Engineer: The target is a nucleoside 2-deoxyribosyltransferase from Alphaproteobacteria: MNTVYLAGPISGLNYQGATDWRDYAREVLAANGIKGLSPMRGKSALAGLDKLGHKPEDCGHLAHLTPLATQRGVMTRDRFDATRCDVLLVNFLGATAVSMGTVMEIAWADNCRIPIVCAMELGNVHEHIMLCEAIGYRVDTLESALDIVVSILG

The starting design is an 87-residue minibinder: MKKYPNFTEEDEERLAELLMRIFRKMQAYMEGGGEEITYDFARDFLEPFLAFPELFFAFRNFMRKYFRHLLTEEEIRELEEFARKLQ

Structure prediction before any mutation:
């Protein structure tokens, strides 16, 4: 079964802001026989937080709820997803701050020669010529990005 | 465990400082705000890189391929030094 890793900023967002677009994307992909891999899977315990962190101490008080929320759990699964998916879908829409974690996932996928499809509006902080050279397909809506992903894997 | 016999505690500090400088350069070059790039932020990448050095090799390759002009010759030498020590 073809898999798509659903990359995009998480730090600085609440649980819904990190998961709503990913849930939508997973439904669209599933309708086309494609498995969407969310970095938020298994982390519903974080649903009550107003803002998500990226460090162990930002989530340390919740680590007893799921090992996937620990720093080690996050990096272990993200490494597998970003290096073994068939397509990396990156959603930068609405991002106003550089997400170094997402940039790192792009670096990992590029090194593995995994196609990268990116949704971001004109003028996005991540719209930079050097980063865009690593991105094979760039569009300005999530729907168009998903259409490209389905076309690549169809 | 002694997975990397030539990679010392001093090297951990040196690598974290290098990552912090590189991340700060990338953030500034992209003309964006973002997460505060502190030593602790950069140091959080050490455990994954030491556990899975292929992630560090991918990062080194990415920087050389797309962001080489941001790096000094010393920073490039440091990336290569650490890549050798993590093999």
């Amino acid at each position: 079964m073809n898999t798509v890793y659903l990359a995009g900023p998480i730090s600085g967002l609440n649980y819904q802001g990190a998961t709503d677009w990913r849930d939508y994307a997973r439904e669209v992909l599933a309708a086309n026989g494609i498995k969407g891999l969310s970095p938020m899977r298994g982390k519903s315990a974080l649903a009550g937080l107003d803002k998500l962190g990226h460090k162990p101490e930002d989530c340390g008080h919740l680590a007893h709820l799921t090992p996937l929320a620990t720093q080690r759990g996050v990096m272990t699964r993200d490494r597998f997803d970003a290096t073994r998916c068939d397509v990396l879908l990156v959603n930068f829409l609405g991002a106003t701050a550089v997400s170094m974690g997402t940039v790192m996932e792009i670096a990992w996928a590029d090194n593995c020669r995994i196609p990268i499809v990116c949704a971001m509006e004109l003028g996005n902080v991540h719209e930079h010529i050097m980063l865009c050279e690593a991105i094979g397909y760039r569009v300005d809506t999530l729907e168009s990005a998903l259409d490209i992903v389905v076309s690549i894997l169809g | 465990m002694k997975k990397y016999p030539n990679f010392t505690e001093e090297d951990e500090e040196r690598l974290a400082e290098l990552l912090m400088r590189i991340f700060r350069k990338m953030q500034a070059y992209m003309e964006g705000g973002g997460e505060e790039i502190t030593y602790d932020f950069a140091r959080d990448f050490l455990e994954p890189f030491l556990a899975f050095p292929e992630l560090f090799f991918a990062f080194r390759n990415f920087m050389r391929k797309y962001f080489r002009h941001l790096l000094t010759e010393e920073e490039i030498r440091e990336l290569e030094e650490f890549a050798r020590k993590l093999q």

How does it sit?

Analyst: Every structure and effect here comes from computer prediction, not measurement. Three binder helices meet a mostly helical target surface. The binder's Phe23, Met26, Phe41, Phe45, Phe49 and Phe59 gather around the target's Met100 and Met104. Its Glu47 and Glu54 form salt bridges with the target's Arg72 and Arg79, while its Lys65 and Tyr66 engage Asp110.

Engineer: The binder's Ala58 rests on the target's Trp108 and Asn111, and its Asn61 hydrogen-bonds to Asn111. Assume Ala58Arg and Asn61Ser are introduced. Is binding predicted to drop?

Analyst: Yes, it is predicted to drop, so the starting design remains the baseline. Arg58 adds contacts with the target's Thr83 and Cys112, but the shorter Ser61 only grazes Asn111. The lost hydrogen bond may outweigh those gains.

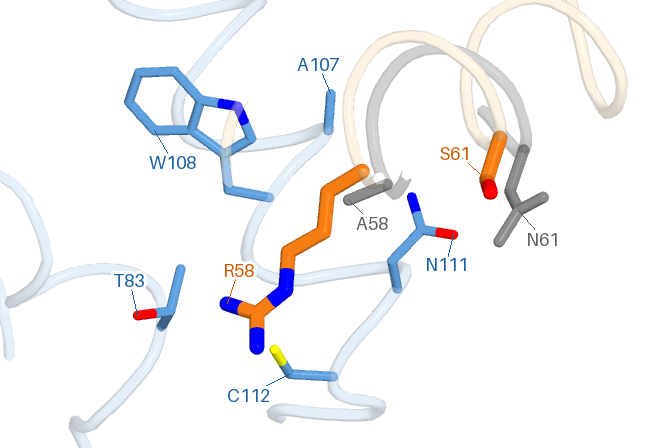
Ala58Arg and Asn61Ser near the target's Thr83, Trp108 and Asn111, with old side chains gray, new ones orange and target residues blue. The close-ups each come from a single predicted structure, whose polar contacts are dashed; only those that persist from model to model count as bonds in the text.

Engineer: In helix 2, Phe45 touches the target's Met104, and Pro48 its Met75. Would Phe45Tyr with Pro48Ala leave binding unaffected?

Analyst: No, predicted binding rises, and this becomes the baseline. Tyr45 spans both methionines, and Ala48 still meets Met75. Replacing proline may steady the helix, though either substitution could be responsible.

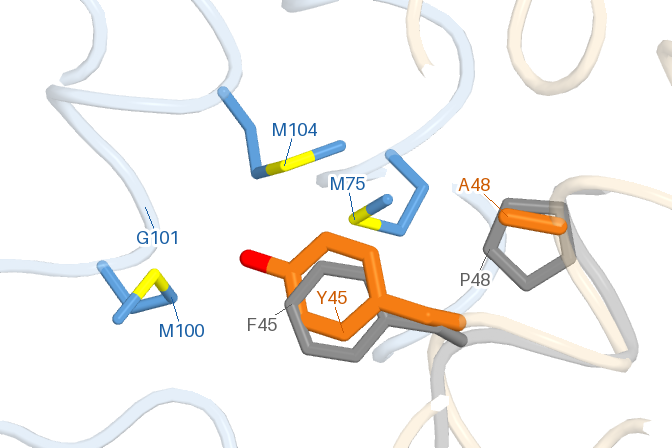
Phe45Tyr and Pro48Ala beside the target's Met75 and Met104.

Engineer: Loop residue Phe52 lies against the target's Thr76 and Arg79, and Ala58 against Trp108 and Asn111. Rank Phe52Tyr with Ala58Asn against the baseline.

Analyst: The baseline is predicted to bind more strongly, and stays. Tyr52 loses Thr76, while Asn58 keeps alanine's partners without gaining a hydrogen bond. The added polar groups may go unsatisfied.

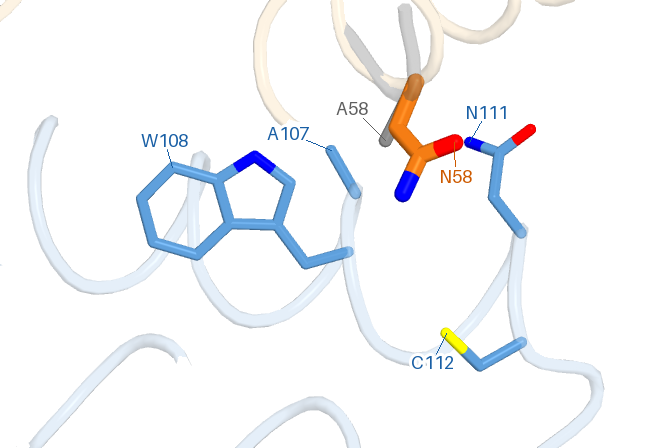
Ala58Asn near the target's Trp108 and Asn111.

Engineer: Phe23, in helix 1, contacts the target's Met100. After Phe23Lys, how well does the design bind?

Analyst: Far less well, by prediction, so it is dropped. No reliable bound arrangement emerges. Burying a charge among these hydrophobic side chains is probably costly.

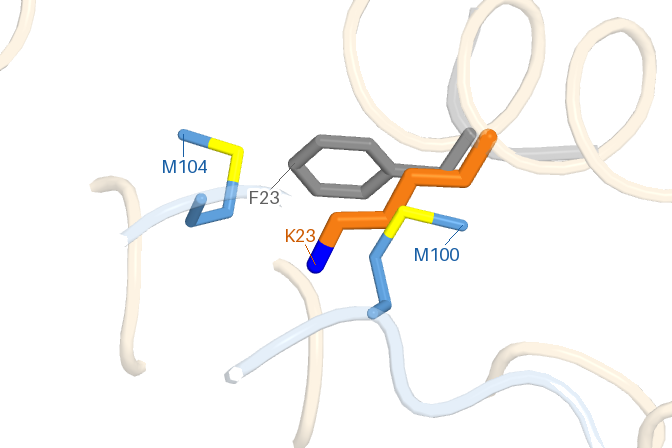
Phe23Lys, laid onto the earlier design's pose, beside the target's Met100 and Met104.

Engineer: Glu35 touches the target's His54, and Tyr45 its Met75 and Met104. Should the variant with Glu35Ala and Tyr45Phe bind worse?

Analyst: No, it is expected to bind about the same, and the baseline stands. Ala35 makes no lasting contact, and Phe45 trades Met75 for Trp108. The tyrosine hydroxyl seems dispensable, hinting that Ala48 supplied the earlier gain.

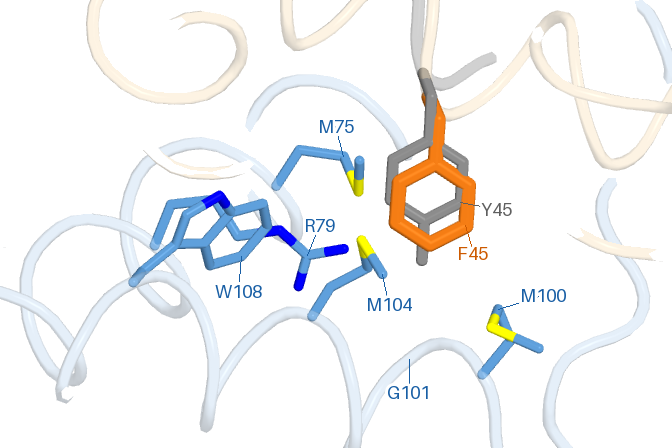
Tyr45Phe among the target's Met75, Met104 and Trp108.

Engineer: Leu55 leans on the target's Arg79 and Trp108, and Phe52 on Thr76 and Arg79. What is the impact of Phe52Met with Leu55Tyr?

Analyst: Computed binding strength decreases, so neither is kept. Tyr55 also reaches Thr83, but Met52 has no stable contact, and the binder's Glu54 loses its salt bridge. The bulkier Tyr55 may disturb the fit around Arg79.

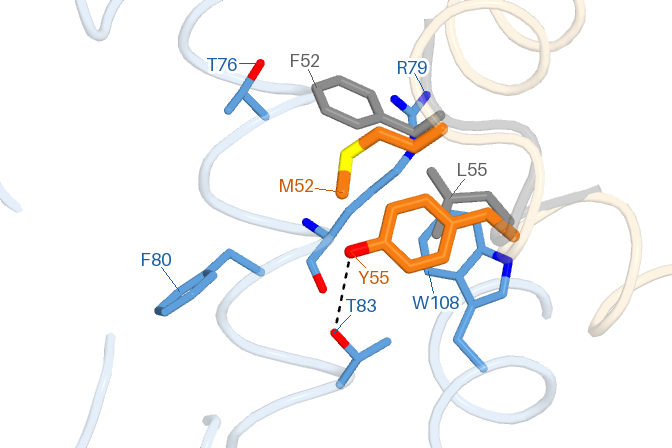
Leu55Tyr and Phe52Met around the target's Thr76, Arg79 and Trp108.

Engineer: Phe41 touches the target's His54 and Met100, and Glu54 pairs with Arg79. With Phe41Leu and Glu54Arg, is binding predicted to drop?

Analyst: Yes, a drop is predicted, and the baseline holds. Neither new residue keeps a steady contact. Leucine may lack the ring's reach, and Arg54 could be repelled by Arg79.

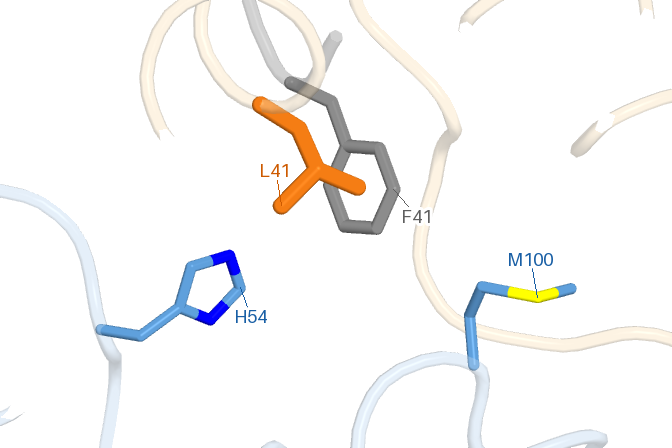
Phe41Leu near the target's His54 and Met100.

Engineer: Back to Phe23, against the target's Met100. Is it true that Phe23Leu leaves binding unaffected?

Analyst: Yes, essentially unaffected in the prediction, so Phe23 stays. Leu23 still meets Met100, although the binder shifts and exchanges some contacts elsewhere. Given the lysine result, hydrophobic character seems to matter more here than a ring.

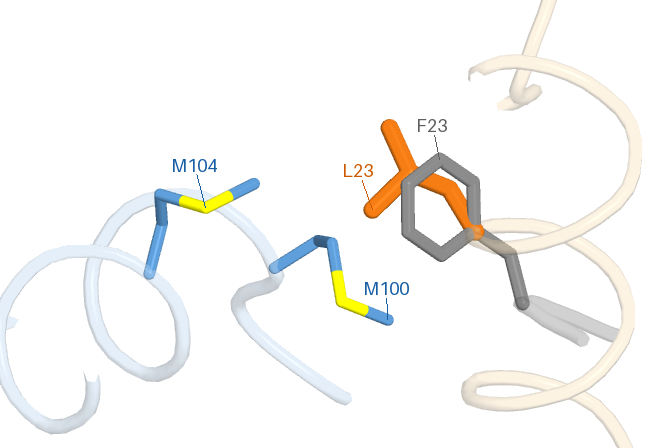
Phe23Leu beside the target's Met100 and Met104.

Engineer: Glu31 just brushes the target's Val125 and His128, while Phe62 sits on Val103 and Ala107. Which binds more strongly, the baseline or Glu31Arg with Phe62His?

Analyst: The baseline, by a wide predicted margin, and it is retained. The variant cannot be placed with confidence. I suspect polar histidine suits that nonpolar patch poorly, but Arg31 may contribute.

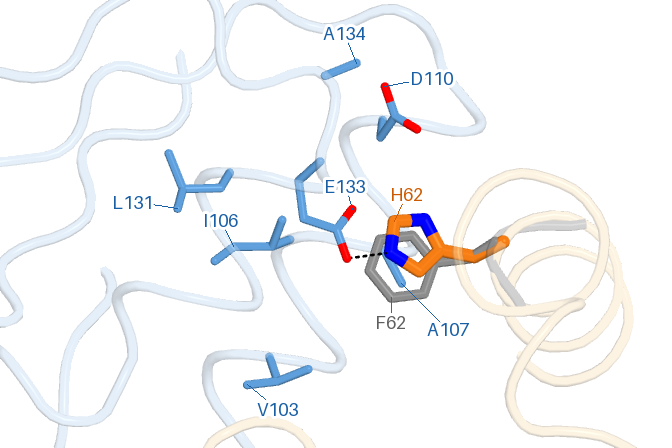
Phe62His near the target's Val103, Ala107 and Leu131.

Engineer: Tyr45 spans the target's Met75 and Met104, and Arg68 has no regular partner there. After Tyr45Phe and Arg68Pro, how is binding?

Analyst: It is modelled as about equal, leaving the baseline unchanged. Phe45 again meets Met104 and Trp108, and Pro68 stays off the interface. The Glu54 salt bridge disappears too, so it may count for little.

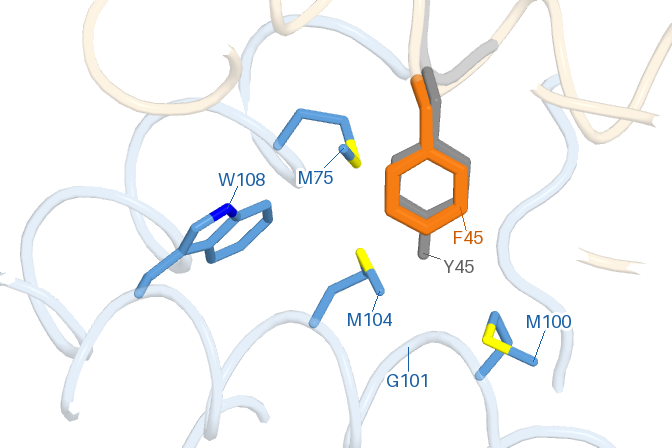
Tyr45Phe with the target's Met75, Met104 and Trp108.

Engineer: Phe49 contacts the target's Met104, and Phe52 its Thr76 and Arg79. Should Phe49Met with Phe52Asp bind worse?

Analyst: No, it is predicted to bind better, and becomes the baseline. Met49 hardly reaches Met104, but the binder's Phe23 regains that contact, and its Asp44 hydrogen-bonds to Gln71. Asp52 lies against Arg79, which loses its bridge to Glu54. The negative charge may suit that arginine, though no new salt bridge appears and neither substitution is isolated.

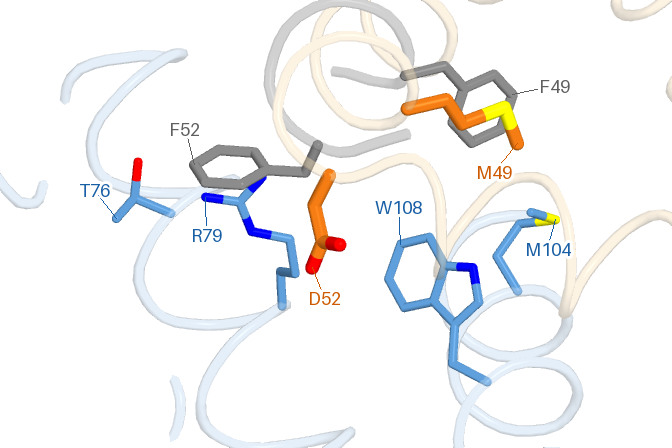
Phe52Asp and Phe49Met near the target's Arg79 and Met104.

Engineer: Asp44 now touches and hydrogen-bonds to the target's Gln71. What does Asp44Asn do to binding strength?

Analyst: Predicted strength increases, making this the baseline. Asn44 keeps both interactions, and the binder's Tyr29 picks up Met130. A neutral amide may be easier to bury beside glutamine, but the local contacts don't explain the gain.

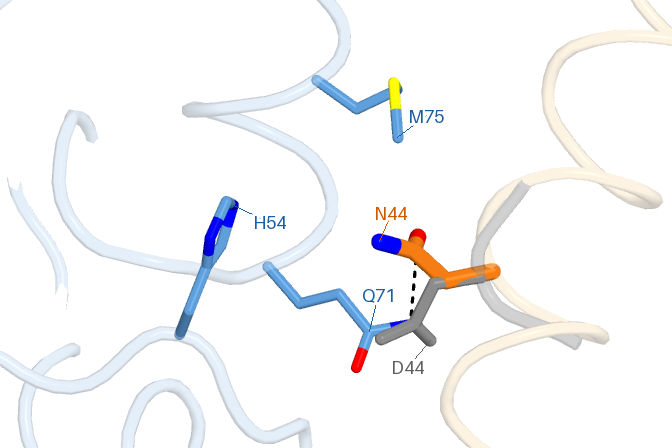
Asp44Asn near the target's His54, Gln71 and Met75.

Engineer: Glu35 hydrogen-bonds to the target's Ser11 and His54, while the binder's Glu54 now has no steady contact. Assume Glu35Ser and Glu54Tyr. Does predicted binding drop?

Analyst: Yes, sharply, so both are discarded. Ser35 keeps His54 but loses Ser11. Tyr54 gains hydrogen bonds to Asn111 and the backbone of Trp108 and Cys112. These contacts leave so large a fall unexplained, especially as alanine was tolerated at position 35 earlier.

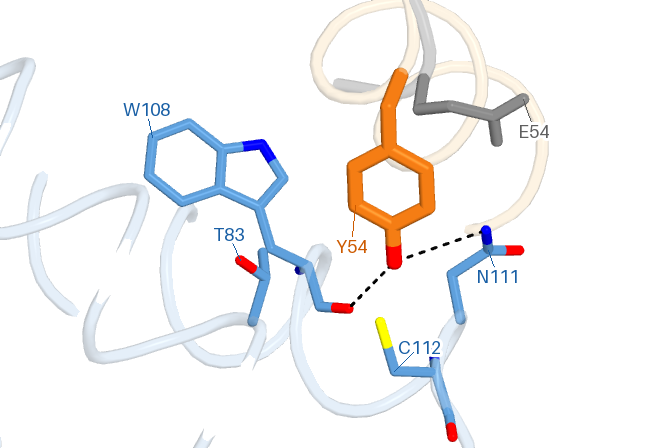
Glu54Tyr near the target's Trp108, Asn111 and Cys112.

Engineer: Tyr45 now covers the target's Met75, Met104 and Trp108. Tyr66 hydrogen-bonds to Asp110 and touches Glu133 and Ala134. Would Tyr45Leu with Tyr66His leave binding unaffected?

Analyst: No, computed binding falls steeply, and the baseline stays. His66 keeps the Asp110 bond and adds one to Met130's backbone, but Leu45 retains only Trp108. Losing the ring's coverage of the methionines is a plausible cause.

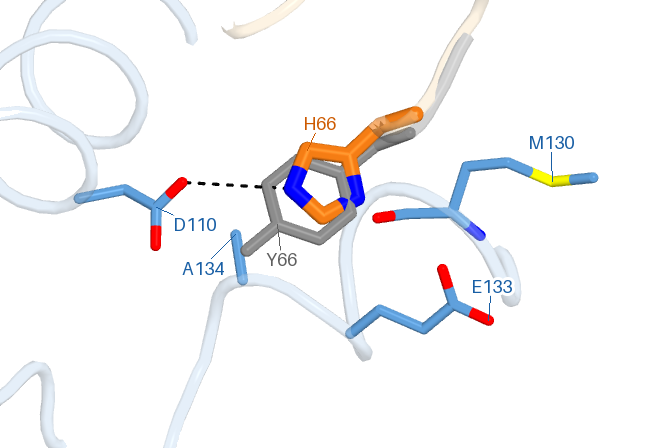
Tyr66His among the target's Asp110, Met130, Glu133 and Ala134.

Engineer: Now rank Glu35Asp with Tyr45Leu against the baseline, where Glu35 bonds to the target's Ser11 and His54 and Tyr45 covers the methionines and Trp108.

Analyst: The baseline is predicted to be far stronger, and remains. Asp35 keeps only Ser11, Leu45 merely skims Met104 and Trp108, and helix 1 loses several contacts. Both leucine variants fare badly while phenylalanine is tolerated, suggesting position 45 needs a ring, though leucine never appears alone.

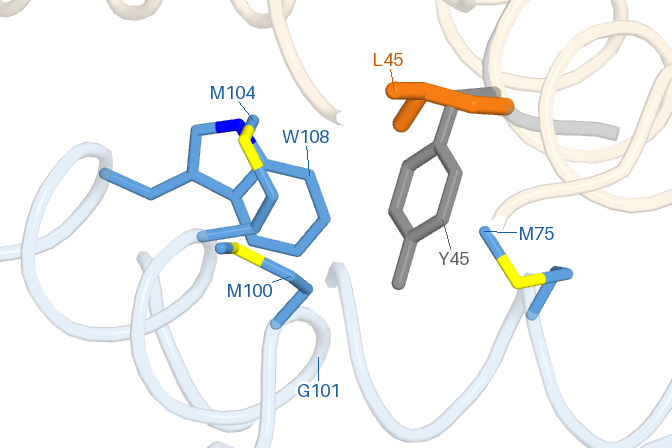
Tyr45Leu facing the target's Met75, Met104 and Trp108.

Engineer: Leu55 rests on the target's Arg79 and Trp108, and Phe67 on Met130 and Leu131. After Leu55Lys and Phe67Tyr, how well does it bind?

Analyst: Much less well in the prediction, so neither carries forward. Lys55 keeps leucine's partners but brings a positive charge beside Arg79, which is probably unfavorable. Tyr67 loses Leu131, and the binder's Tyr66 loses its Asp110 bond, so the blame may be shared.

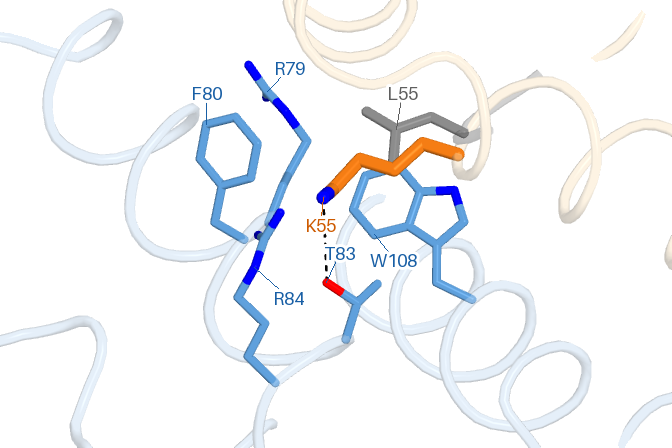
Leu55Lys near the target's Arg79, Thr83 and Trp108.

Engineer: Which design is best overall?

Analyst: The one carrying Asp44Asn, Phe45Tyr, Pro48Ala, Phe49Met and Phe52Asp. It is predicted to bind far better than the start, with a confidently modelled interface: MKKYPNFTEEDEERLAELLMRIFRKMQAYMEGGGEEITYDFARNYLEAMLADPELFFAFRNFMRKYFRHLLTEEEIRELEEFARKLQ

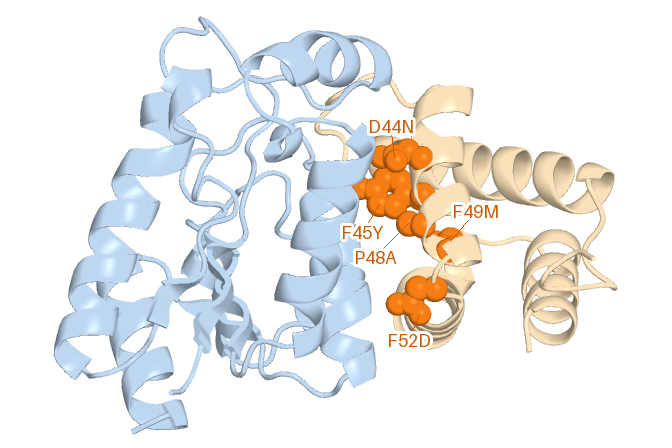
The final complex, with the target pale blue, the binder pale orange and side chains that differ from the start as orange spheres.

Engineer: What does this target want from a binder?

Analyst: The predictions favor hydrophobic coverage of the target's Met100, Met104 and Trp108. On the binder, that means phenylalanine or leucine at 23, an aromatic ring at 45 and leucine at 55, supported by Met26, Phe41 and Phe59. Phe62 covers the target's Val103 and Ala107, and Phe67 its Met130 and Leu131.

Around that core, they favor Asn44 facing the target's Gln71, Asn61 facing Asn111, and Lys65 and Tyr66 at Asp110. Alanine suits positions 48 and 58, and Met49 with Asp52 does better than two phenylalanines.

They disfavor lysine at 23 and, less certainly because the substitutions come in pairs, leucine at 41 or 45, histidine at 62, larger residues at 58 and positive charges near the target's Arg79. Extra hydrogen bonds alone are no guide, since several variants gain them while predicted binding falls.